# Fitting a minibinder to a Nitrosopumilus output domain

A tryptophan in a short loop is the landmark of this binding site, which is otherwise built mostly from helices. The target is a Nitrosopumilus output domain-containing protein from Thermoprotei, possibly just one domain of it, and the binder is a 92-residue, four-helix miniprotein. Every structure and binding effect described here is computed, not measured.

Target sequence: MLEVTATDPCKEVLGKHEDVRLGVAKLLNSIAPWLFQVLNFHFKMKLGKDIVTLLINSPKEFYEALTKIYGELGAEMLIEVLDKKLRELKLVESPTQTLTYIIKYGEDREEICKLLLKIAEKT

Starting binder: SEDLEQLEAQLAKAERILRTARLSRRDRRAIRAIIKVLRAAVKALRKVEENGGEPSEETEEEYDELEEELAKLDPAFLIIVLEVFRREEENQ

Backbone model:
Amino acid sequence: MLEVTATDPCKEVLGKHEDVRLGVAKLLNSIAPWLFQVLNFHFKMKLGKDIVTLLINSPKEFYEALTKIYGELGAEMLIEVLDKKLRELKLVESPTQTLTYIIKYGEDREEICKLLLKIAEKT
Amino acid sequence: SEDLEQLEAQLAKAERILRTARLSRRDRRAIRAIIKVLRAAVKALRKVEENGGEPSEETEEEYDELEEELAKLDPAFLIIVLEVFRREEENQ
Repeated sequence: MLEVTATDPCKEVLGKHEDVRLGVAKLLNSIAPWLFQVLNFHFKMKLGKDIVTLLINSPKEFYEALTKIYGELGAEMLIEVLDKKLRELKLVESPTQTLTYIIKYGEDREEICKLLLKIAEKT
Repeated sequence: SEDLEQLEAQLAKAERILRTARLSRRDRRAIRAIIKVLRAAVKALRKVEENGGEPSEETEEEYDELEEELAKLDPAFLIIVLEVFRREEENQ
């Protein structure tokens, strides 16, 4: 069960959902110019949740859905490309914590939501 | 919808590149793979819009087709396609 507290960055993401969505779209589309639209549409229809909602509520489920599409190695490759782009933008600077770890294990929801806010601000 | 218009524009761009650009075998294969995904996505999204923007059991088959085409897509081809699109825009 996932909860949003009054000081939770994930509550802030919900209030800025469209700005976050546009930032995530720009990030994914920097890999391929249609990628966000295709994946977001697919997840919305198969899982009932858009990408941003899925990342807020269940990052592990997002990873598992990518794995169903691309296999585990393909999903990890895609997330590694995203990690590289985020580091180029200076949005991820940790030498020890990768985007793959954050999404795959999903234990720090607040860290993902903080990242989503940074993506919305930068893009 | 804006998503459908965007996908249709990207599909048309990919089809034009396939017809007109000189592409290596690798690049041509990646563009063909993306075209299959985009066609499936456009088909599925058009079906949803014909149904008033609501998913239904009739649209589920179109989504399964899109999922199948996505599963065939090598993720490395995404990077190749971006490079091809960027290169072709610079040559225009």

Each variant makes one substitution in the running best, which at first is the starting binder.

## 1. L to F at position 38

Binder L38, in helix 2, packs against target W34. True or false: relative to the running best, F here is predicted to favor binding.

Result: False; it is predicted to disfavor binding by a large margin, and L stays. The variant has no reliable modelled pose. A rigid ring may be too bulky beside the tryptophan.

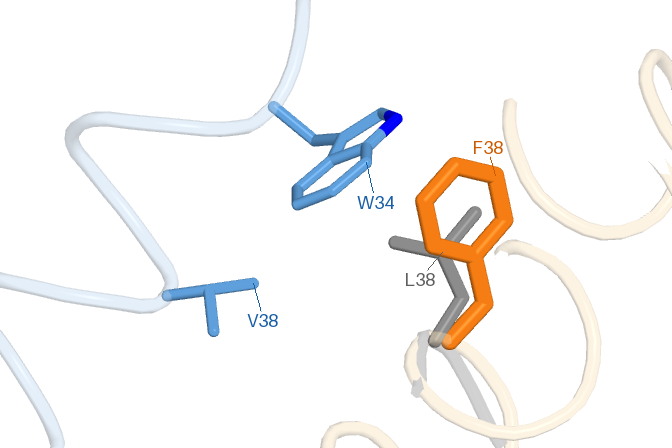
L to F at binder position 38 near target W34 and V38, with the variant laid onto the earlier pose (old side chain gray, new one orange, target residues blue). Only one of the repeated predictions is pictured each time, with dashes for its possible hydrogen bonds; the text goes by what most predictions agree on, which may be fewer bonds.

## 2. E to F at position 67

Binder E67, in helix 3, forms a salt bridge with target K46. What is the predicted verdict on F: tighter, looser or the same binding?

Result: Looser, so E stays. The binder can no longer be placed with confidence. Phenylalanine cannot pair with lysine's charge, which probably explains the loss.

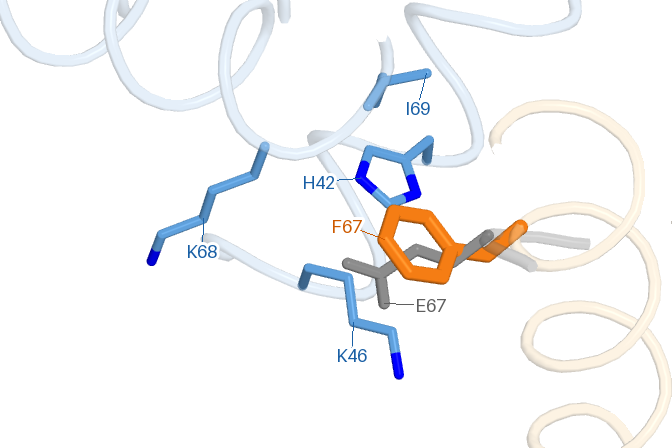
E to F at binder position 67, with target H42, K46, K68 and I69.

## 3. F to A at position 85

Binder F85, in helix 4, rests on target P33. True or false: A here strengthens predicted binding.

Result: False; predicted binding weakens, and F stays. The modelled pose becomes uncertain. Aromatic rings stack well on proline, and a methyl group likely covers too little of it.

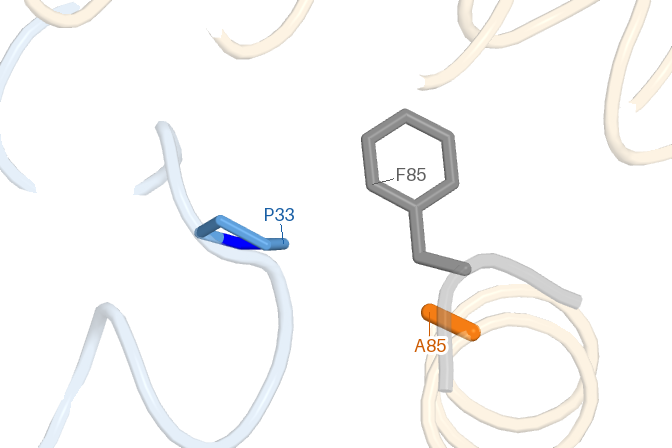
F to A at binder position 85, with target P33.

## 4. Q to H at position 6

Binder Q6, in helix 1, only grazes target P33 and Q37. Does H raise, lower or preserve predicted binding?

Result: It raises it, and this variant becomes the running best. H6 hydrogen-bonds to the backbone of target P33 and packs against Q37. The ring plausibly holds a polar group in place better than flexible glutamine does.

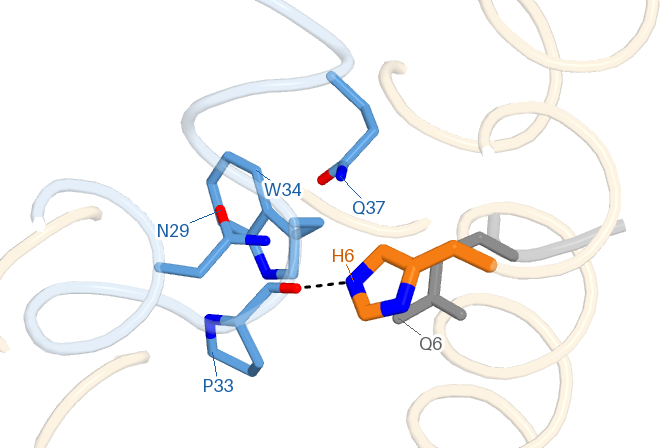
Q to H at binder position 6, with target N29, P33, W34 and Q37.

## 5. P to I at position 75

Binder P75, in helix 4, lies against target Y70. Is I here bad news for predicted binding?

Result: No, it is about neutral, and P stays. I75 touches target Y70, G74 and M77, but binder Y63 loses its hydrogen bond and packing with target H42. The changes may offset each other.

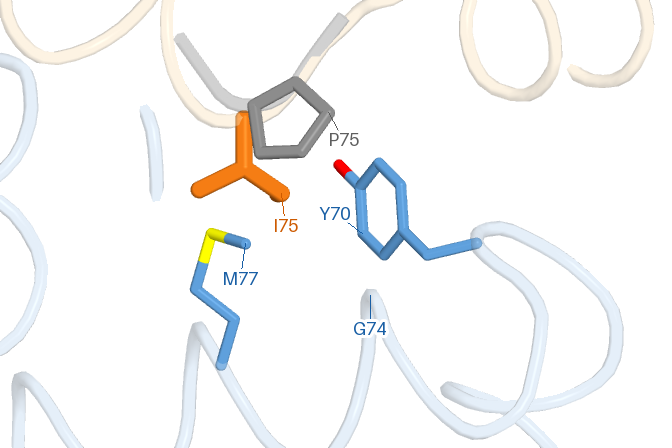
P to I at binder position 75 near target Y70, G74 and M77, with the old binder laid onto the new pose.

## 6. L to F at position 70

Binder L70, in helix 3, packs against target V38 and H42. Suppose it becomes F: what happens to predicted binding?

Result: It decreases, so L stays. F70 keeps both partners and also reaches target L39, I69 and Y70. More contact need not mean a better fit, and the ring may crowd this spot.

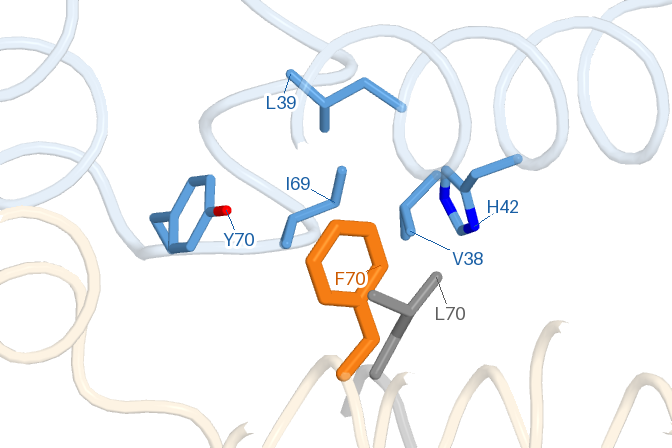
L to F at binder position 70, with target V38, L39, H42, I69 and Y70.

## 7. L to W at position 45

Binder L45, in helix 2, sits against target F41. True or false: relative to the running best, W is expected to favor binding.

Result: False; predicted binding is about unchanged, and L stays. W45 touches target Q37 as well as F41, so the large ring seems to find room without adding a net benefit.

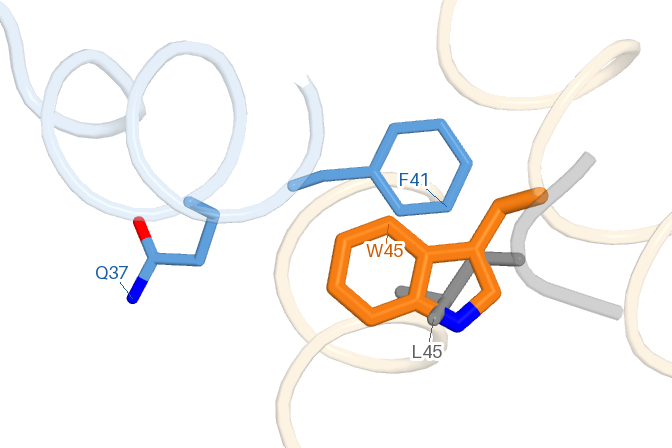
L to W at binder position 45, with target Q37 and F41.

## 8. L to M at position 45

Binder L45 still packs against target F41. With M instead, is predicted binding tighter, looser or the same?

Result: Tighter, and the substitution joins the running best. Binder M45 keeps the F41 contact, while binder L7 gains packing on target W34 and V38. A flexible, unbranched side chain may let the neighboring helix settle closer.

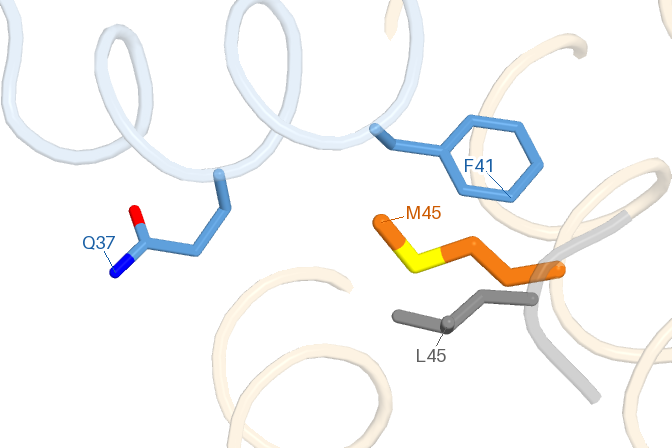
L to M at binder position 45, with target Q37 and F41.

## 9. I to L at position 79

Binder I79, in helix 4, just brushes target V81. True or false: L strengthens predicted binding.

Result: False; it is essentially unchanged, and I stays. L79 skims target M77 and V81, and binder P75 loses contact with M77. This position seems too peripheral for the swap to matter.

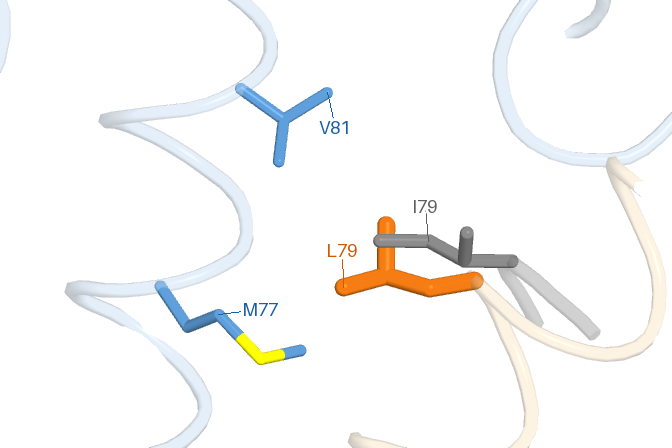
I to L at binder position 79, with target M77 and V81.

## 10. L to N at position 82

Binder L82, in helix 4, packs against target I31. Indicate whether N raises, lowers or preserves predicted binding.

Result: It raises it, and N is carried forward. N82 still touches target I31, adds A32 and hydrogen-bonds to the backbone of S30. Backbone carbonyls at a helix end often lack partners, which likely makes an amide useful here.

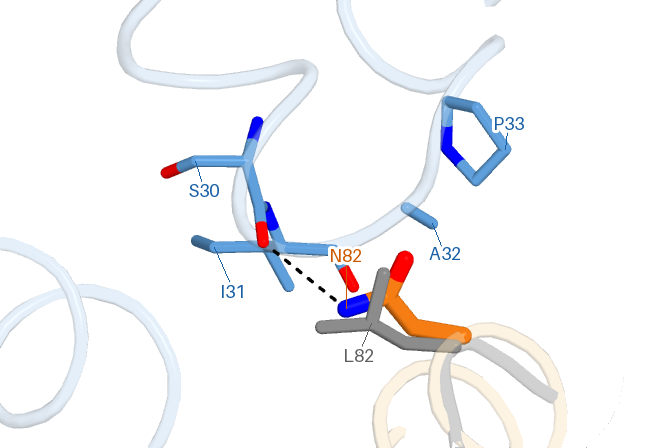
L to N at binder position 82, with target S30, I31, A32 and P33.

## 11. L to F at position 73

Binder L73, in the loop between helices 3 and 4, makes only slight contact with target Y70. Does F spell trouble for predicted binding?

Result: No, it makes little difference, and L stays. F73 packs against target W34, but binder L78 and N82 lose contact with target A32, perhaps cancelling the gain.

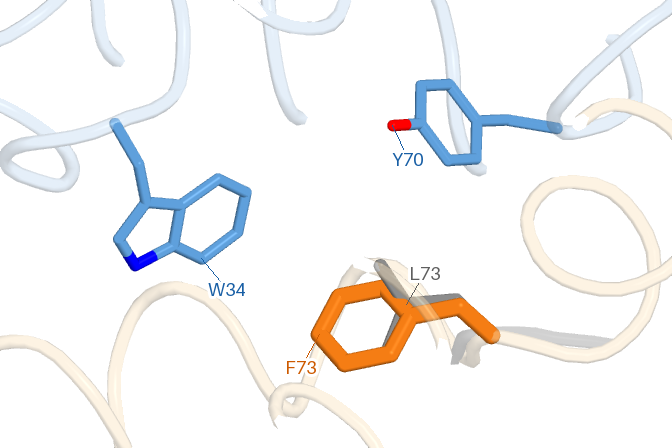
L to F at binder position 73, with target W34 and Y70.

## 12. Y to A at position 63

Binder Y63, in helix 3, hydrogen-bonds to target H42 and packs against H42, M45 and K46. If it becomes A, what happens to predicted binding?

Result: It increases, and this variant takes over as the running best. A63 touches only target M45, but binder D64 gains a salt bridge with target K46, and binder E67 now packs against that lysine. Removing the ring may give these acidic residues better access.

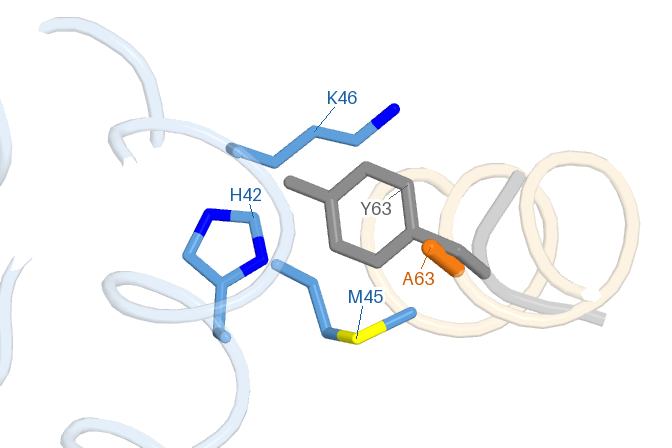
Y to A at binder position 63, with target H42, M45 and K46.

## 13. A to L at position 44

Binder A44, in helix 2, lies against target F41. True or false: relative to the running best, L is predicted to favor binding.

Result: False; it is predicted to disfavor binding, and A stays. L44 reaches target M45 as well as F41, but its bulk may hinder close packing of the helices.

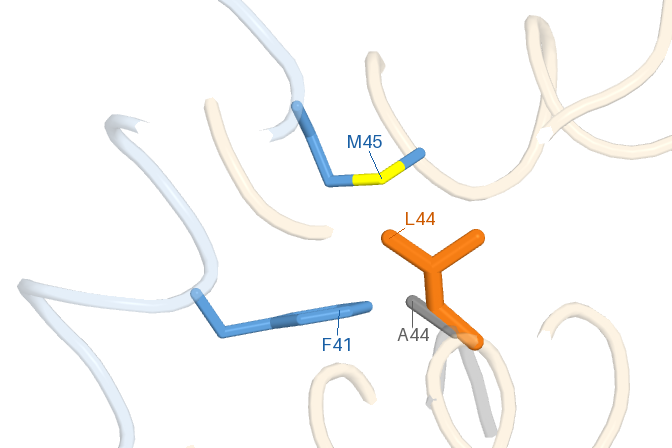
A to L at binder position 44, with target F41 and M45.

## 14. I to V at position 34

Binder I34, in helix 2, packs against target W34. Give a verdict on V: is modelled binding tighter, looser or the same?

Result: About the same, and I stays. V34 keeps the tryptophan contact, so the missing carbon seems dispensable. Elsewhere, binder L70 gains target I69, while binder P55 loses target M45.

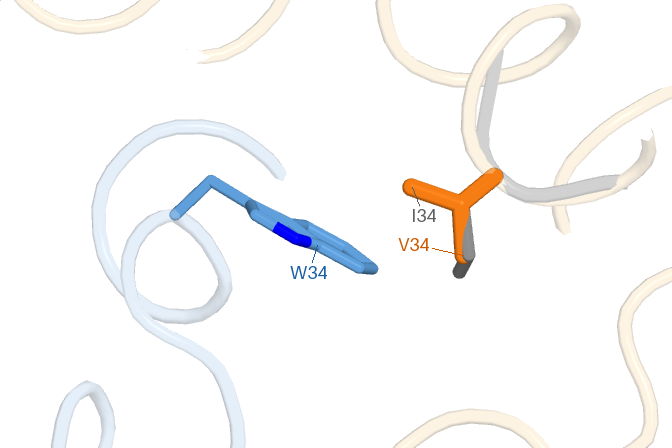
I to V at binder position 34, with target W34.

## 15. A to V at position 63

Binder A63 touches target M45. True or false: V strengthens predicted binding.

Result: False; it hardly changes, and A stays. V63 packs against target K46 as well as M45, and appears compact enough to fit without interfering.

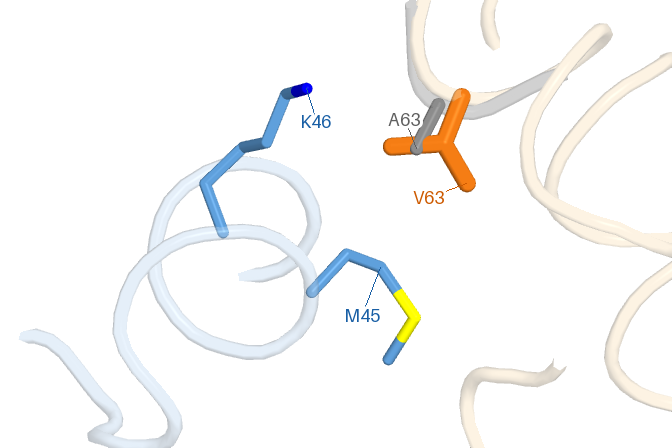
A to V at binder position 63, with target M45 and K46.

## 16. A to I at position 63

Again the substitution replaces binder A63, which rests on target M45. Does I raise, lower or preserve predicted binding?

Result: It roughly preserves it, and A stays. I63 also touches target M45 and K46. With A, V and I faring alike, the earlier gain probably reflects losing tyrosine more than a need for alanine.

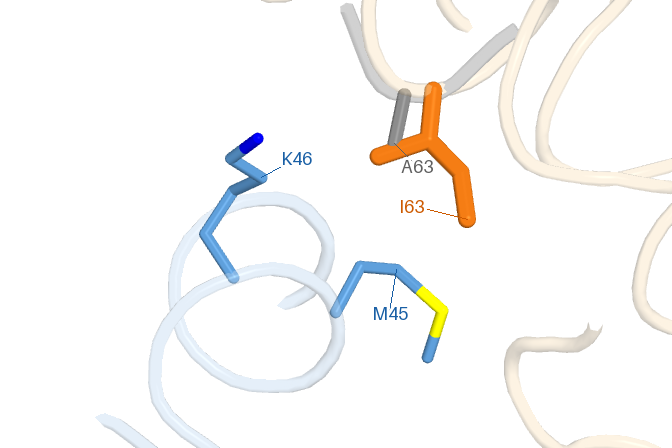
A to I at binder position 63, with target M45 and K46.

## 17. V to K at position 37

Binder V37, in helix 2, has only a glancing contact with target V38. Is K bad news for predicted binding?

Result: Yes, predicted binding suffers, so V stays. K37 finds no stable target partner. Binder E67 gains a salt bridge with target K68 but stops packing on K46, and binder L70 gains target I69. These shifts do not clearly explain the loss, though a charge may be unwelcome beside nonpolar surface.

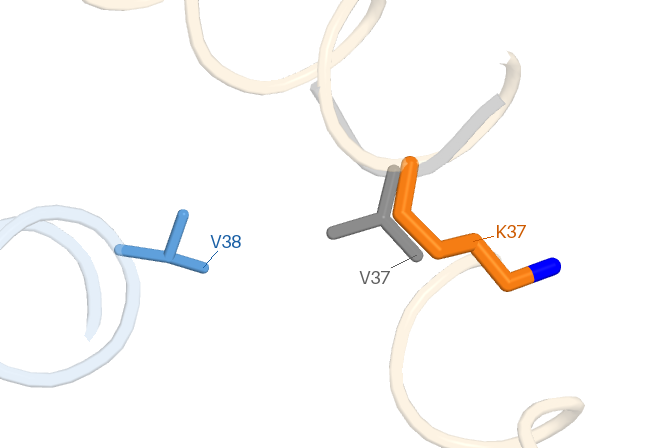
V to K at binder position 37, with target V38.

## 18. L to M at position 73

Binder L73 now lightly touches target W34 and Y70. Suppose it becomes M: how does predicted binding respond?

Result: It stays about level, and L remains. M73 only grazes target Y70, and binder P75 loses target M77. This loop position seems indifferent among the nonpolar residues tried.

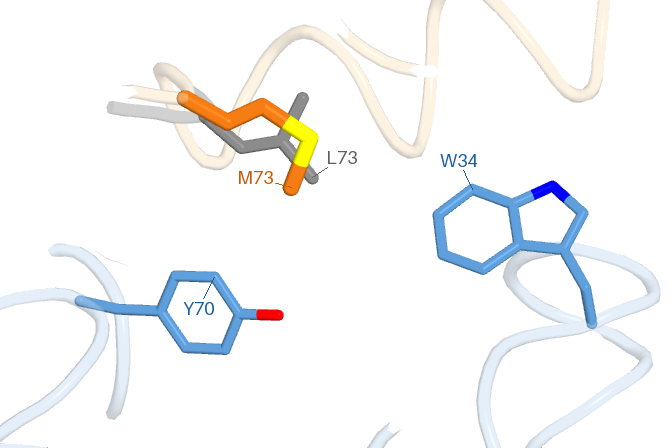
L to M at binder position 73, with target W34 and Y70.

## 19. Q to N at position 10

Binder Q10, in helix 1, packs against target P33 and W34. True or false: relative to the running best, N is expected to favor binding.

Result: False; predicted binding is about unaffected, and Q stays. The shorter N10 keeps target W34 but not P33, and binder L7 loses W34. The contacts do not explain why these losses cost so little.

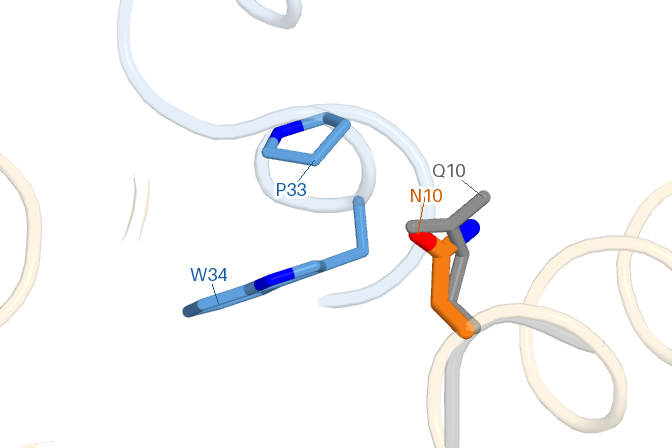
Q to N at binder position 10, with target P33 and W34.

## The final design

The overall best is variant 12, which carries Q to H at position 6, L to M at 45, Y to A at 63 and L to N at 82. It is predicted to bind far better than the starting binder, and its interface is modelled with confidence.

Final binder: SEDLEHLEAQLAKAERILRTARLSRRDRRAIRAIIKVLRAAVKAMRKVEENGGEPSEETEEEADELEEELAKLDPAFLIIVNEVFRREEENQ

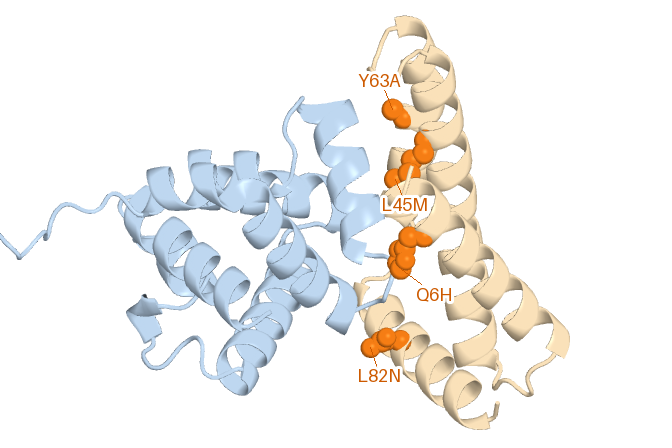
The final complex, with the target pale blue, the binder pale orange and side chains that differ from the start as orange spheres.

## What this target wants

Around target W34, the predictions favor aliphatic packing, supplied by binder L7, I34, L38 and L78. Beside it, target P33 is best covered by F rather than A at binder position 85. The backbone of target P33 and S30 offers hydrogen bonds, taken up by binder H6 and N82.

On the helix bearing target V38, F41, H42 and M45, the predictions favor modest nonpolar side chains: A at binder position 44, flexible M at 45, L at 70, and A, V or I at 63. Target K46 suits acidic partners, here binder D64 and E67.

The models argue against F at binder positions 38, 67 and 70, L at 44, Y at 63 and K at 37. Positions 10, 34, 73, 75 and 79 tolerate the substitutions tried. Throughout, shape and well-placed polar groups appear to matter more than simply touching more of the target.